The surface this binder covered was a short, exposed strand of the target, with a helix beside it and a few loops around them. The target was a calcineurin-like phosphoesterase superfamily protein from Oscillospiraceae, possibly just one domain of it, and the binder was a 92-residue miniprotein. All the structures were computed, and the binding verdicts came from scoring their interfaces, so nothing was measured.

Target sequence: MDAIKQMVKVAGFISDVHAEDIIFETSIMFFKRQGIKDIYCLGDFCDGYGNVDRIISRARNEGIISVKGNHDIWCLGGIMRNMPDSMTLADLSNDSIDFLKSLPKTREITTSTGSVLLCHGILDNEMARVCSDDYGYAIESNDDLQMFINGSYPSIMINGHTHRKMVKQIQDKTIINVGTLFREHNPSLTIVDFENKNVYFYDIIGGIVKDEPEVIELK

Starting binder: GPEKEDGLTIKVKDENGEPATYEIKAKTDANGEITFSVYLIKNGKKTFIKDIDKAKAILQKYRYPLMEMLDIDKGEFKQLMDELSDEKLKED

Predicted complex (target, then binder):
Amino acid sequence: MDAIKQMVKVAGFISDVHAEDIIFETSIMFFKRQGIKDIYCLGDFCDGYGNVDRIISRARNEGIISVKGNHDIWCLGGIMRNMPDSMTLADLSNDSIDFLKSLPKTREITTSTGSVLLCHGILDNEMARVCSDDYGYAIESNDDLQMFINGSYPSIMINGHTHRKMVKQIQDKTIINVGTLFREHNPSLTIVDFENKNVYFYDIIGGIVKDEPEVIELK
Amino acid sequence: GPEKEDGLTIKVKDENGEPATYEIKAKTDANGEITFSVYLIKNGKKTFIKDIDKAKAILQKYRYPLMEMLDIDKGEFKQLMDELSDEKLKED
Repeated sequence: MDAIKQMVKVAGFISDVHAEDIIFETSIMFFKRQGIKDIYCLGDFCDGYGNVDRIISRARNEGIISVKGNHDIWCLGGIMRNMPDSMTLADLSNDSIDFLKSLPKTREITTSTGSVLLCHGILDNEMARVCSDDYGYAIESNDDLQMFINGSYPSIMINGHTHRKMVKQIQDKTIINVGTLFREHNPSLTIVDFENKNVYFYDIIGGIVKDEPEVIELK
Repeated sequence: GPEKEDGLTIKVKDENGEPATYEIKAKTDANGEITFSVYLIKNGKKTFIKDIDKAKAILQKYRYPLMEMLDIDKGEFKQLMDELSDEKLKED
């Protein structure tokens, strides 16, 4: 009997965790209460005030599929910014270091809408970005964005990095930015219903996931 | 823009595999002019890197965290490197 290949119909997304262990846990519990079985994290576990080891242990136990962000790369590279939230390898267990090292920069998942690309920035460039108010020359001069738009990539890319949730359509491509869990940057979590073609952004206010999401149709 | 001082420390290994640290500081004055200091810290000894080509190579290697720290784009960073001089690379 051949293994049945699973197609994702609905999934939960979080990103730019920045050591927000309490908000991370709150997000996972919310996904579970919503009946969400597939949970993804788009990177930047590192650099924040909380407990990254707890986050990573929880991510492993829940089977959360993740990609690597720029702050994860910097932490693994021994780079410490002169900022209160900056972390070093000494702040991480060996299991957490191994987990972060294991993360790819990109993943593809099979969904009801077809293949979907997961990354932190744009494609394999964790520093690349696009925002909802970019237009004209900002779009045309963005080499990584142009590669995504003109290449043979999936029509949907789900990312983070900017800390600004967004659904942006450019030609036949859609970019879903799931925002951040960082407490100072309007934290949110995302549910994407690929079957019914909706994106749900839930704000997290005072450590509580708000009941009413912002709903945006996938086109 | 406002005066500020930003910095990075980077743990590295020297040519013998021994631990060392680069310390990079960037000072922005009241006019928005940026100056850099680059130090090597090894065996508790802090040495200013005054060789502009060597300092530039180190700054270029760590450009991405520097660009985030300074809130500048790749073109602005390139300009800072092109203009790096004895007046812009200063001991702290």

At the outset, the binder's first strand lay along the target's, with the backbones of G7, T9 and K11 hydrogen-bonded to target N82, M80 and G78. Between them, binder L8 and I10 rested on target R81 and I79. The binder's second helix and a neighbouring loop covered target H71, W74, I79, R81 and M127. Each mutant was made from the best design so far, the incumbent, and compared with it.

## Mutant 1

For I10L with K74Q, the predicted binding outlook was negative. Binder I10 had rested against target I79, while binder K74, in the third helix, only grazed target D143. The mutant could not be placed reliably, leaving no new contacts to read. Isoleucine's branched shape suits strands, so I10L may have cost something, but the swaps were not separated.

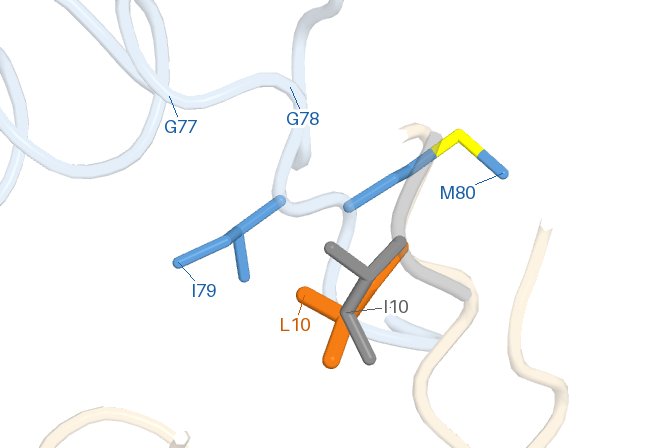
I10L overlaid on the earlier pose near target G78, I79 and M80, with the old side chain gray, the new one orange and target residues blue. In every panel, a dashed line is a polar contact in that particular model; only those that persist from model to model count as bonds in the text.

## Mutant 2

The interaction made by the L8Q and E68G mutant was predicted to lose strength. Binder L8 had leaned on target R81. Binder E68 had formed a salt bridge with that arginine, hydrogen-bonded to target H71 and touched target W74. No trustworthy pose emerged, plausibly because both side chains holding R81 were gone.

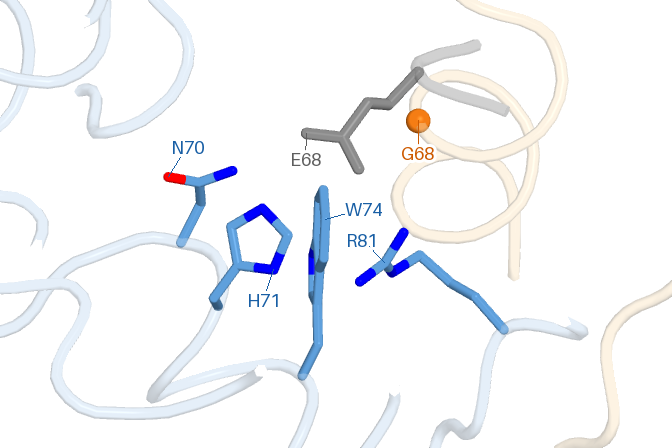
E68G overlaid on the earlier pose, with target N70, H71, W74 and R81.

## Mutant 3

Following T9F, Y62L and E68S, the complex showed impaired binding in the prediction, and its geometry was uncertain. Binder T9 had paired through its backbone with target M80, and Y62, in a loop, had covered target I79. Serine at 68 is short and uncharged, so it could not replace the salt bridge, though any of the three swaps might have mattered.

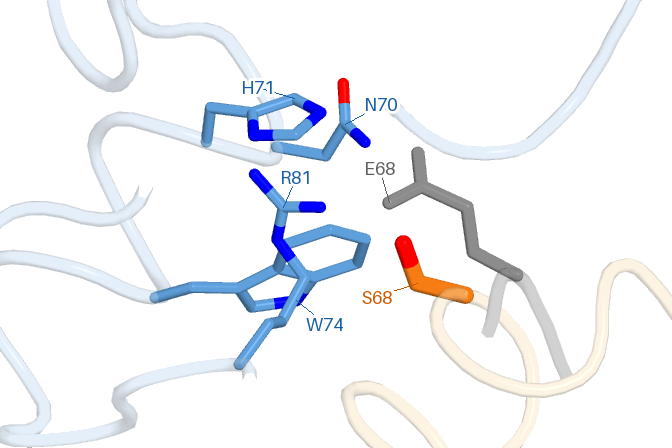
E68S overlaid on the earlier pose, with target N70, H71, W74 and R81.

## Mutant 4

With E68F and K74R, predicted binding suffered. The mutant found no dependable position on the target. Binder K74R kept a positive charge at a marginal contact, so suspicion fell more on the phenylalanine, which offered neither a hydrogen bond to target H71 nor a charge to R81.

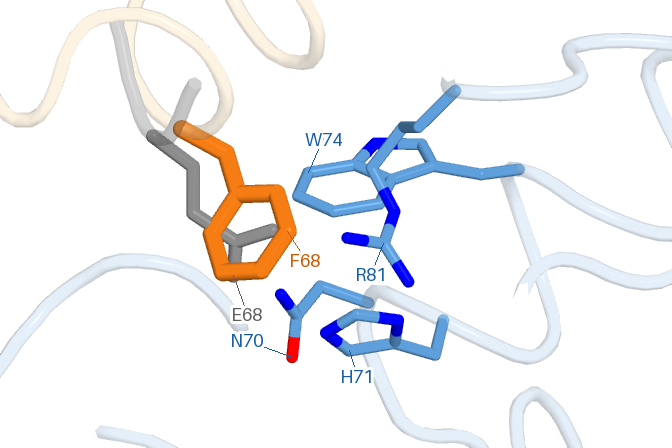
E68F overlaid on the earlier pose, with target N70, H71, W74 and R81.

## Mutant 5

Relative to the incumbent, G7N and Y62N made a poorer binder in the model, without a settled pose. Binder G7 had paired with the backbone of target N82, where glycine's flexibility may have helped. At 62, a small polar amide would shelter greasy target I79 less well than a ring.

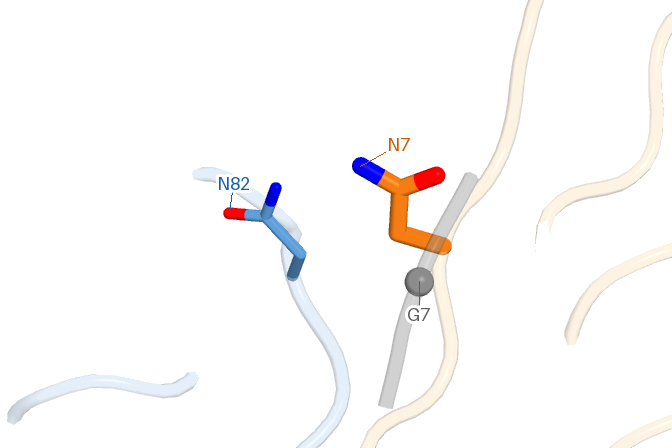
G7N beside target N82.

## Mutant 6

Versus the incumbent, the G7S and L8F mutant was predicted to be the weaker binder. Its placement was unreliable. Both swaps added bulk where the binder's strand met target R81 and N82, so crowding was one possible cause.

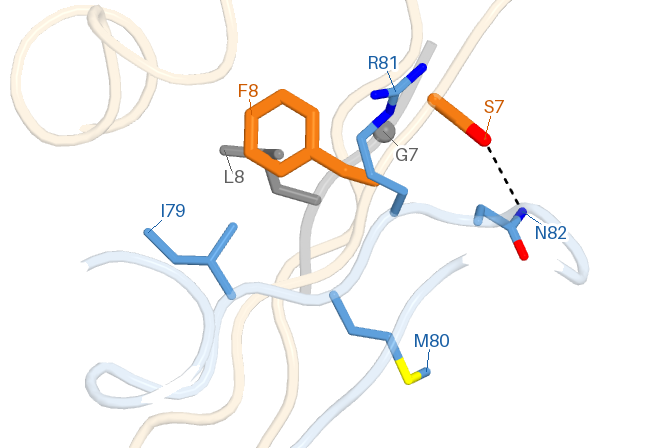
G7S and L8F beside target I79, M80, R81 and N82.

## Mutant 7

For T9A with E68P, the computed outlook was negative, and no convincing complex formed. Alanine at binder 9 could in principle still pair with target M80, though it favors strands less than threonine. Proline at 68 removed the acid facing target R81 and may also have bent the helix.

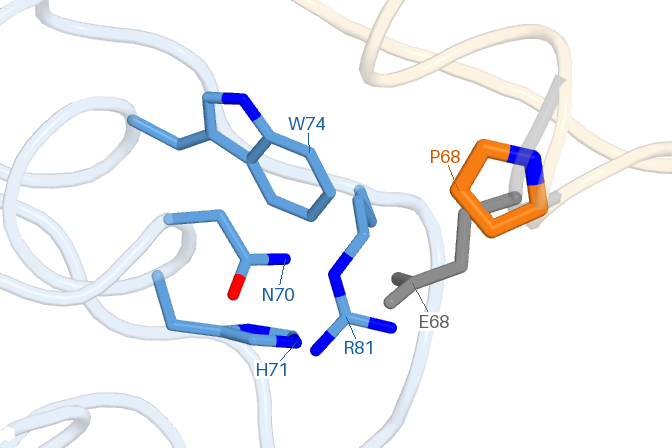
E68P overlaid on the earlier pose, with target N70, H71, W74 and R81.

## Mutant 8

The L8I and E68F mutant lost predicted strength against the incumbent. Isoleucine kept binder position 8 hydrophobic next to target R81, but phenylalanine again removed that arginine's charged partner. As before, the pose was doubtful and the phenylalanine had not been tested alone.

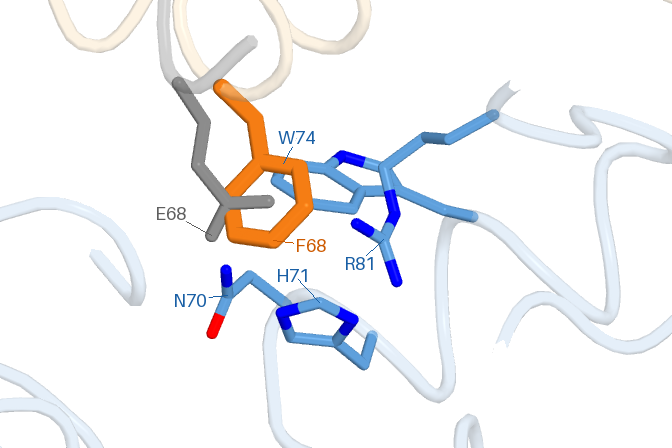
E68F overlaid on the earlier pose, with target N70, H71, W74 and R81.

## Mutant 9

Following Y64W and K74E, modelled binding was impaired, with no credible pose to inspect. Binder Y64, in the second helix, had lain against target M127, and tryptophan may have been too large there. Binder K74E also put an acid near target D143, although that contact had been faint.

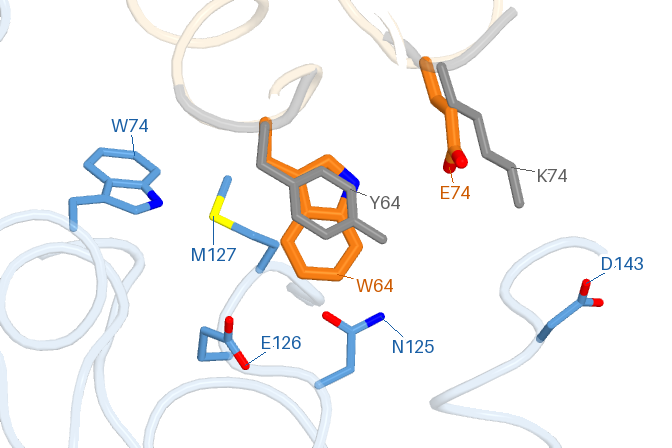
Y64W and K74E with target W74, N125, E126, M127 and D143.

## Mutant 10

With Y64D and E68D, predicted binding improved. Binder D64 kept the contact with target M127 and added W74, although it sat near the like charge of target E126. Binder D68 still touched W74 but lacked glutamate's bonds to H71 and R81 in this model. Those contacts hardly explained the gain; perhaps shorter side chains let the helix settle better. This mutant became the incumbent.

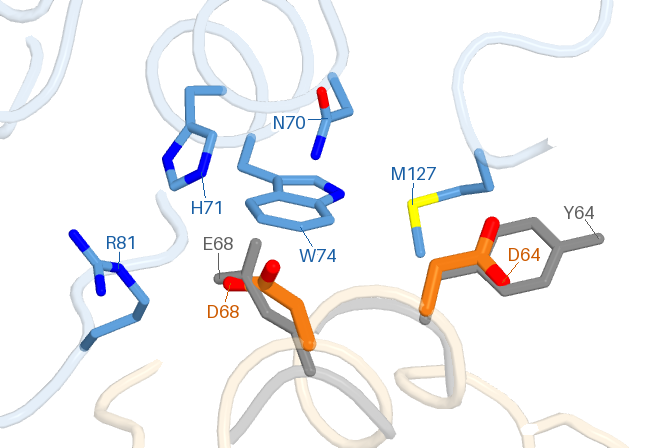
Y64D and E68D with target N70, H71, W74, R81 and M127.

## Mutant 11

Relative to the new incumbent, T9I, K11H and P65K made a far poorer binder in the prediction, one that could not be positioned with confidence. Binder T9 and K11 had paired with target M80 and G78 through backbone atoms, which both replacements retained. P65, however, had nestled against target W74 and I79, a hydrophobic spot that a charged lysine might suit badly.

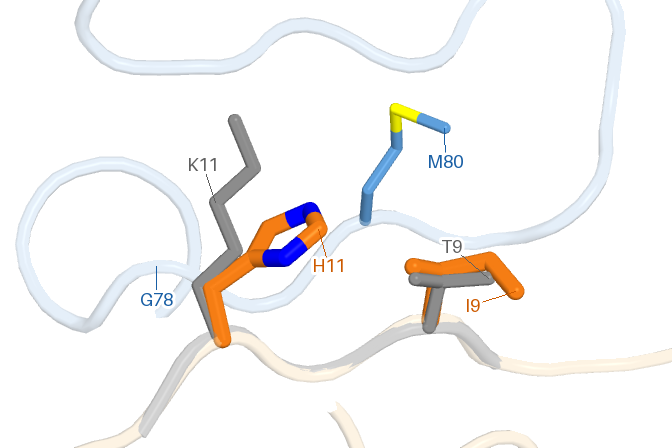
T9I and K11H overlaid on the earlier pose, with target G78 and M80.

## Mutant 12

Versus the incumbent, the K11N and D64I mutant was expected to be much the weaker binder. No reliable pose survived. Asparagine is a poor strand former, which may have loosened the pairing with target G78. Isoleucine at binder 64 looked compatible with target W74 and M127, but its branching is less comfortable in a helix.

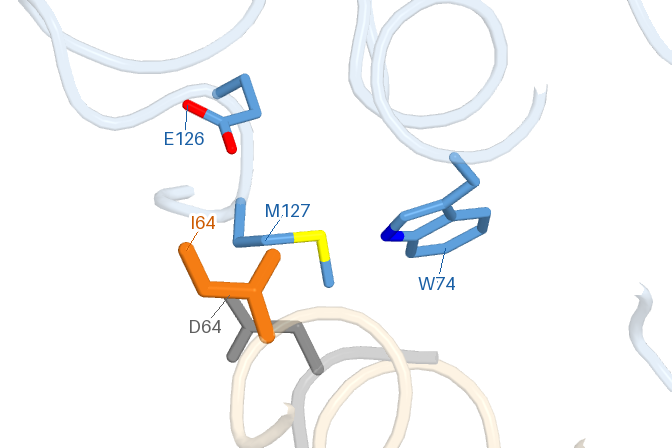
D64I with target W74, E126 and M127.

## Mutant 13

For T9L, K11Y and K56R, the predicted outlook was strongly positive. Binder L9 and Y11 kept their backbone bonds to target M80 and G78, and added side-chain contacts with N82 and G78 respectively. Position 56, in the first helix, had no lasting target contact before or after.

Elsewhere, binder D6 gained a salt bridge with target R81, binder M69 settled against the same arginine, and D64 no longer sat close to target E126. A snugger fit along the strand seemed a reasonable explanation, though no single swap could claim it. All three were carried forward.

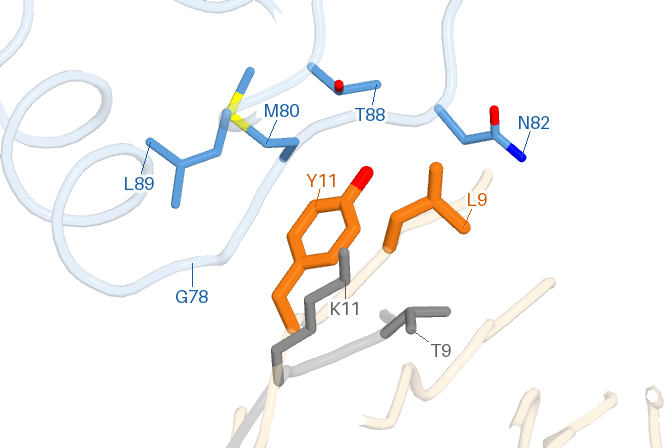
T9L and K11Y with target G78, M80, N82, T88 and L89.

## Mutant 14

The interaction made by the Y11H and D68W mutant was predicted to lose a great deal of strength. Binder H11 kept tyrosine's contacts with target G78. In the incumbent, D68 had touched target W74 and now also hydrogen-bonded to H71. Tryptophan spread over H71, W74 and R81 but lost that bond, and binder M69 came off R81. Extra bulk apparently did not replace a polar match.

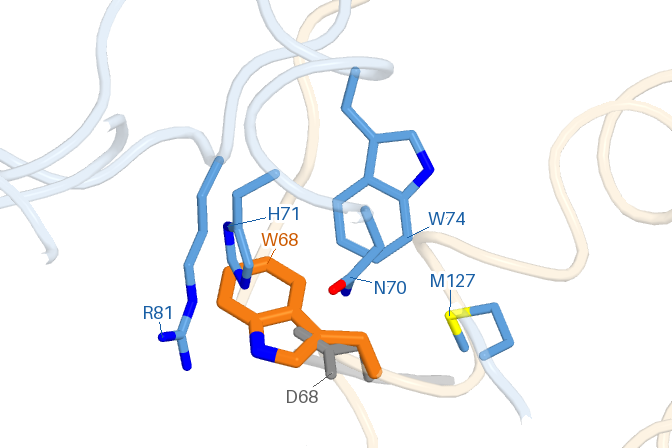
D68W with target N70, H71, W74, R81 and M127.

## Mutant 15

Following Y11R and D68Y, computed binding was severely impaired. Binder R11 kept only the backbone bond to target G78, and Y68 lay across target H71, W74 and R81 without aspartate's hydrogen bond. Binder D6 and M69 lost R81, L9 lost N82, and D64 was again near target E126. Such scattered losses suggested that the whole binder had shifted.

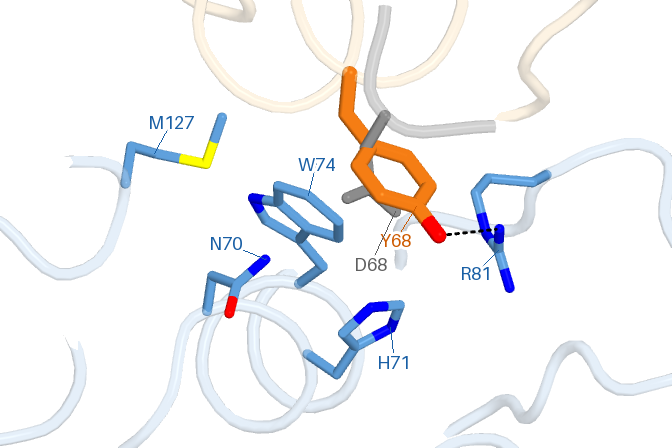
D68Y with target N70, H71, W74, R81 and M127.

## Mutant 16

With Y11V and R63P, predicted binding improved. Binder V11 kept the backbone bond to target G78 but gave up the ring's contact, and neither residue at 63 held on to the target. The contacts therefore did not explain the gain. Valine may have steadied the strand, or proline the start of the second helix. Both swaps entered the incumbent.

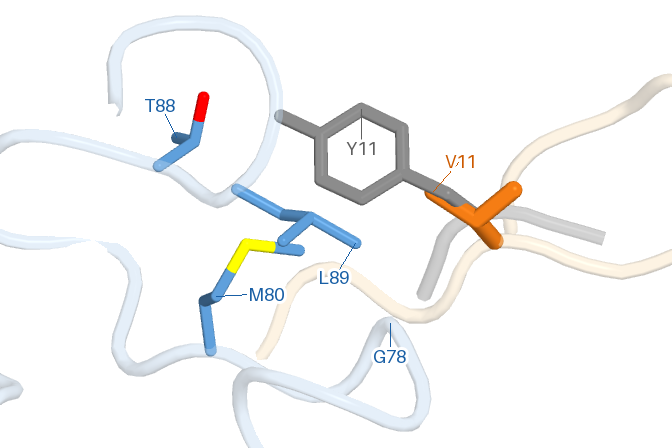
Y11V with target G78, M80, T88 and L89.

## Mutant 17

Relative to that incumbent, L8F and V11H made a much poorer binder in the model. Binder F8 reached target I79 as well as R81, and H11 kept the backbone bond to G78, but binder M69 lost R81. The ring may have crowded the methionine away. Histidine at 11 was also suspect, having appeared in two earlier large losses, always alongside other swaps.

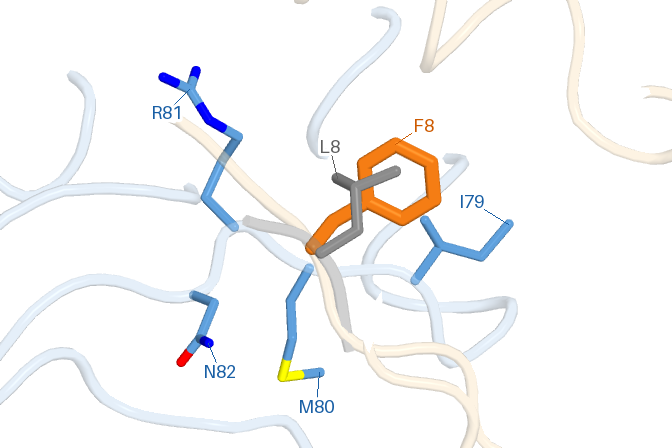
L8F with target I79, M80, R81 and N82.

## Mutant 18

Versus the incumbent, the D64R and M69W mutant was predicted to be far weaker, and had no well-defined pose. Binder D64 had touched target M127, and M69 had lain against target R81. Arginine might have complemented nearby target E126, but both replacements were larger and may not have fitted.

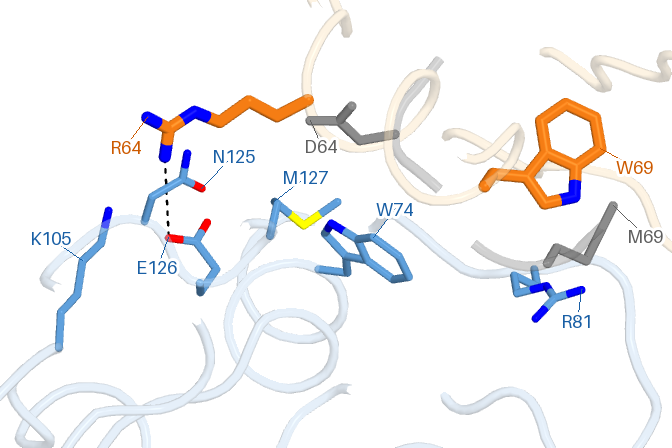
D64R and M69W with target W74, R81, K105, N125, E126 and M127.

## What the target wanted

The best design overall was mutant 16, carrying T9L, K11V, K56R, R63P, Y64D and E68D. It was predicted to bind far better than the start, with a confidently modelled interface.

Final binder: GPEKEDGLLIVVKDENGEPATYEIKAKTDANGEITFSVYLIKNGKKTFIKDIDKARAILQKYPDPLMDMLDIDKGEFKQLMDELSDEKLKED

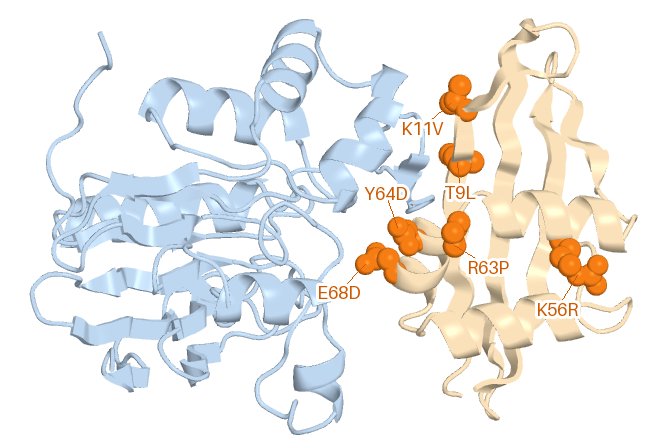
The final complex, with the target pale blue, the binder pale orange and side chains that differ from the start as orange spheres.

The predictions favored a binder strand paired through its backbone at 7, 9 and 11 with target N82, M80 and G78. Glycine suited 7, leucine 9 and valine 11, with binder E23 adding a hydrogen bond to N82. They also favored hydrophobic cover from binder I10, Y62 and P65 over target I79, from P65 over W74, and from L8 and M69 along R81.

On the helix, they favored short acids. Binder D64 sat against target M127, while D68, in the final model, touched W74, hydrogen-bonded to H71 and held R81 with both a salt bridge and a backbone hydrogen bond.

They disfavored every mutant that removed the acid at 68, put a ring at 8 or histidine at 11, or replaced G7, I10, Y62, P65 or M69. Because swaps always came in groups, these preferences remained inferences, but the recurring one was to keep the strand paired and surround target R81 without crowding it.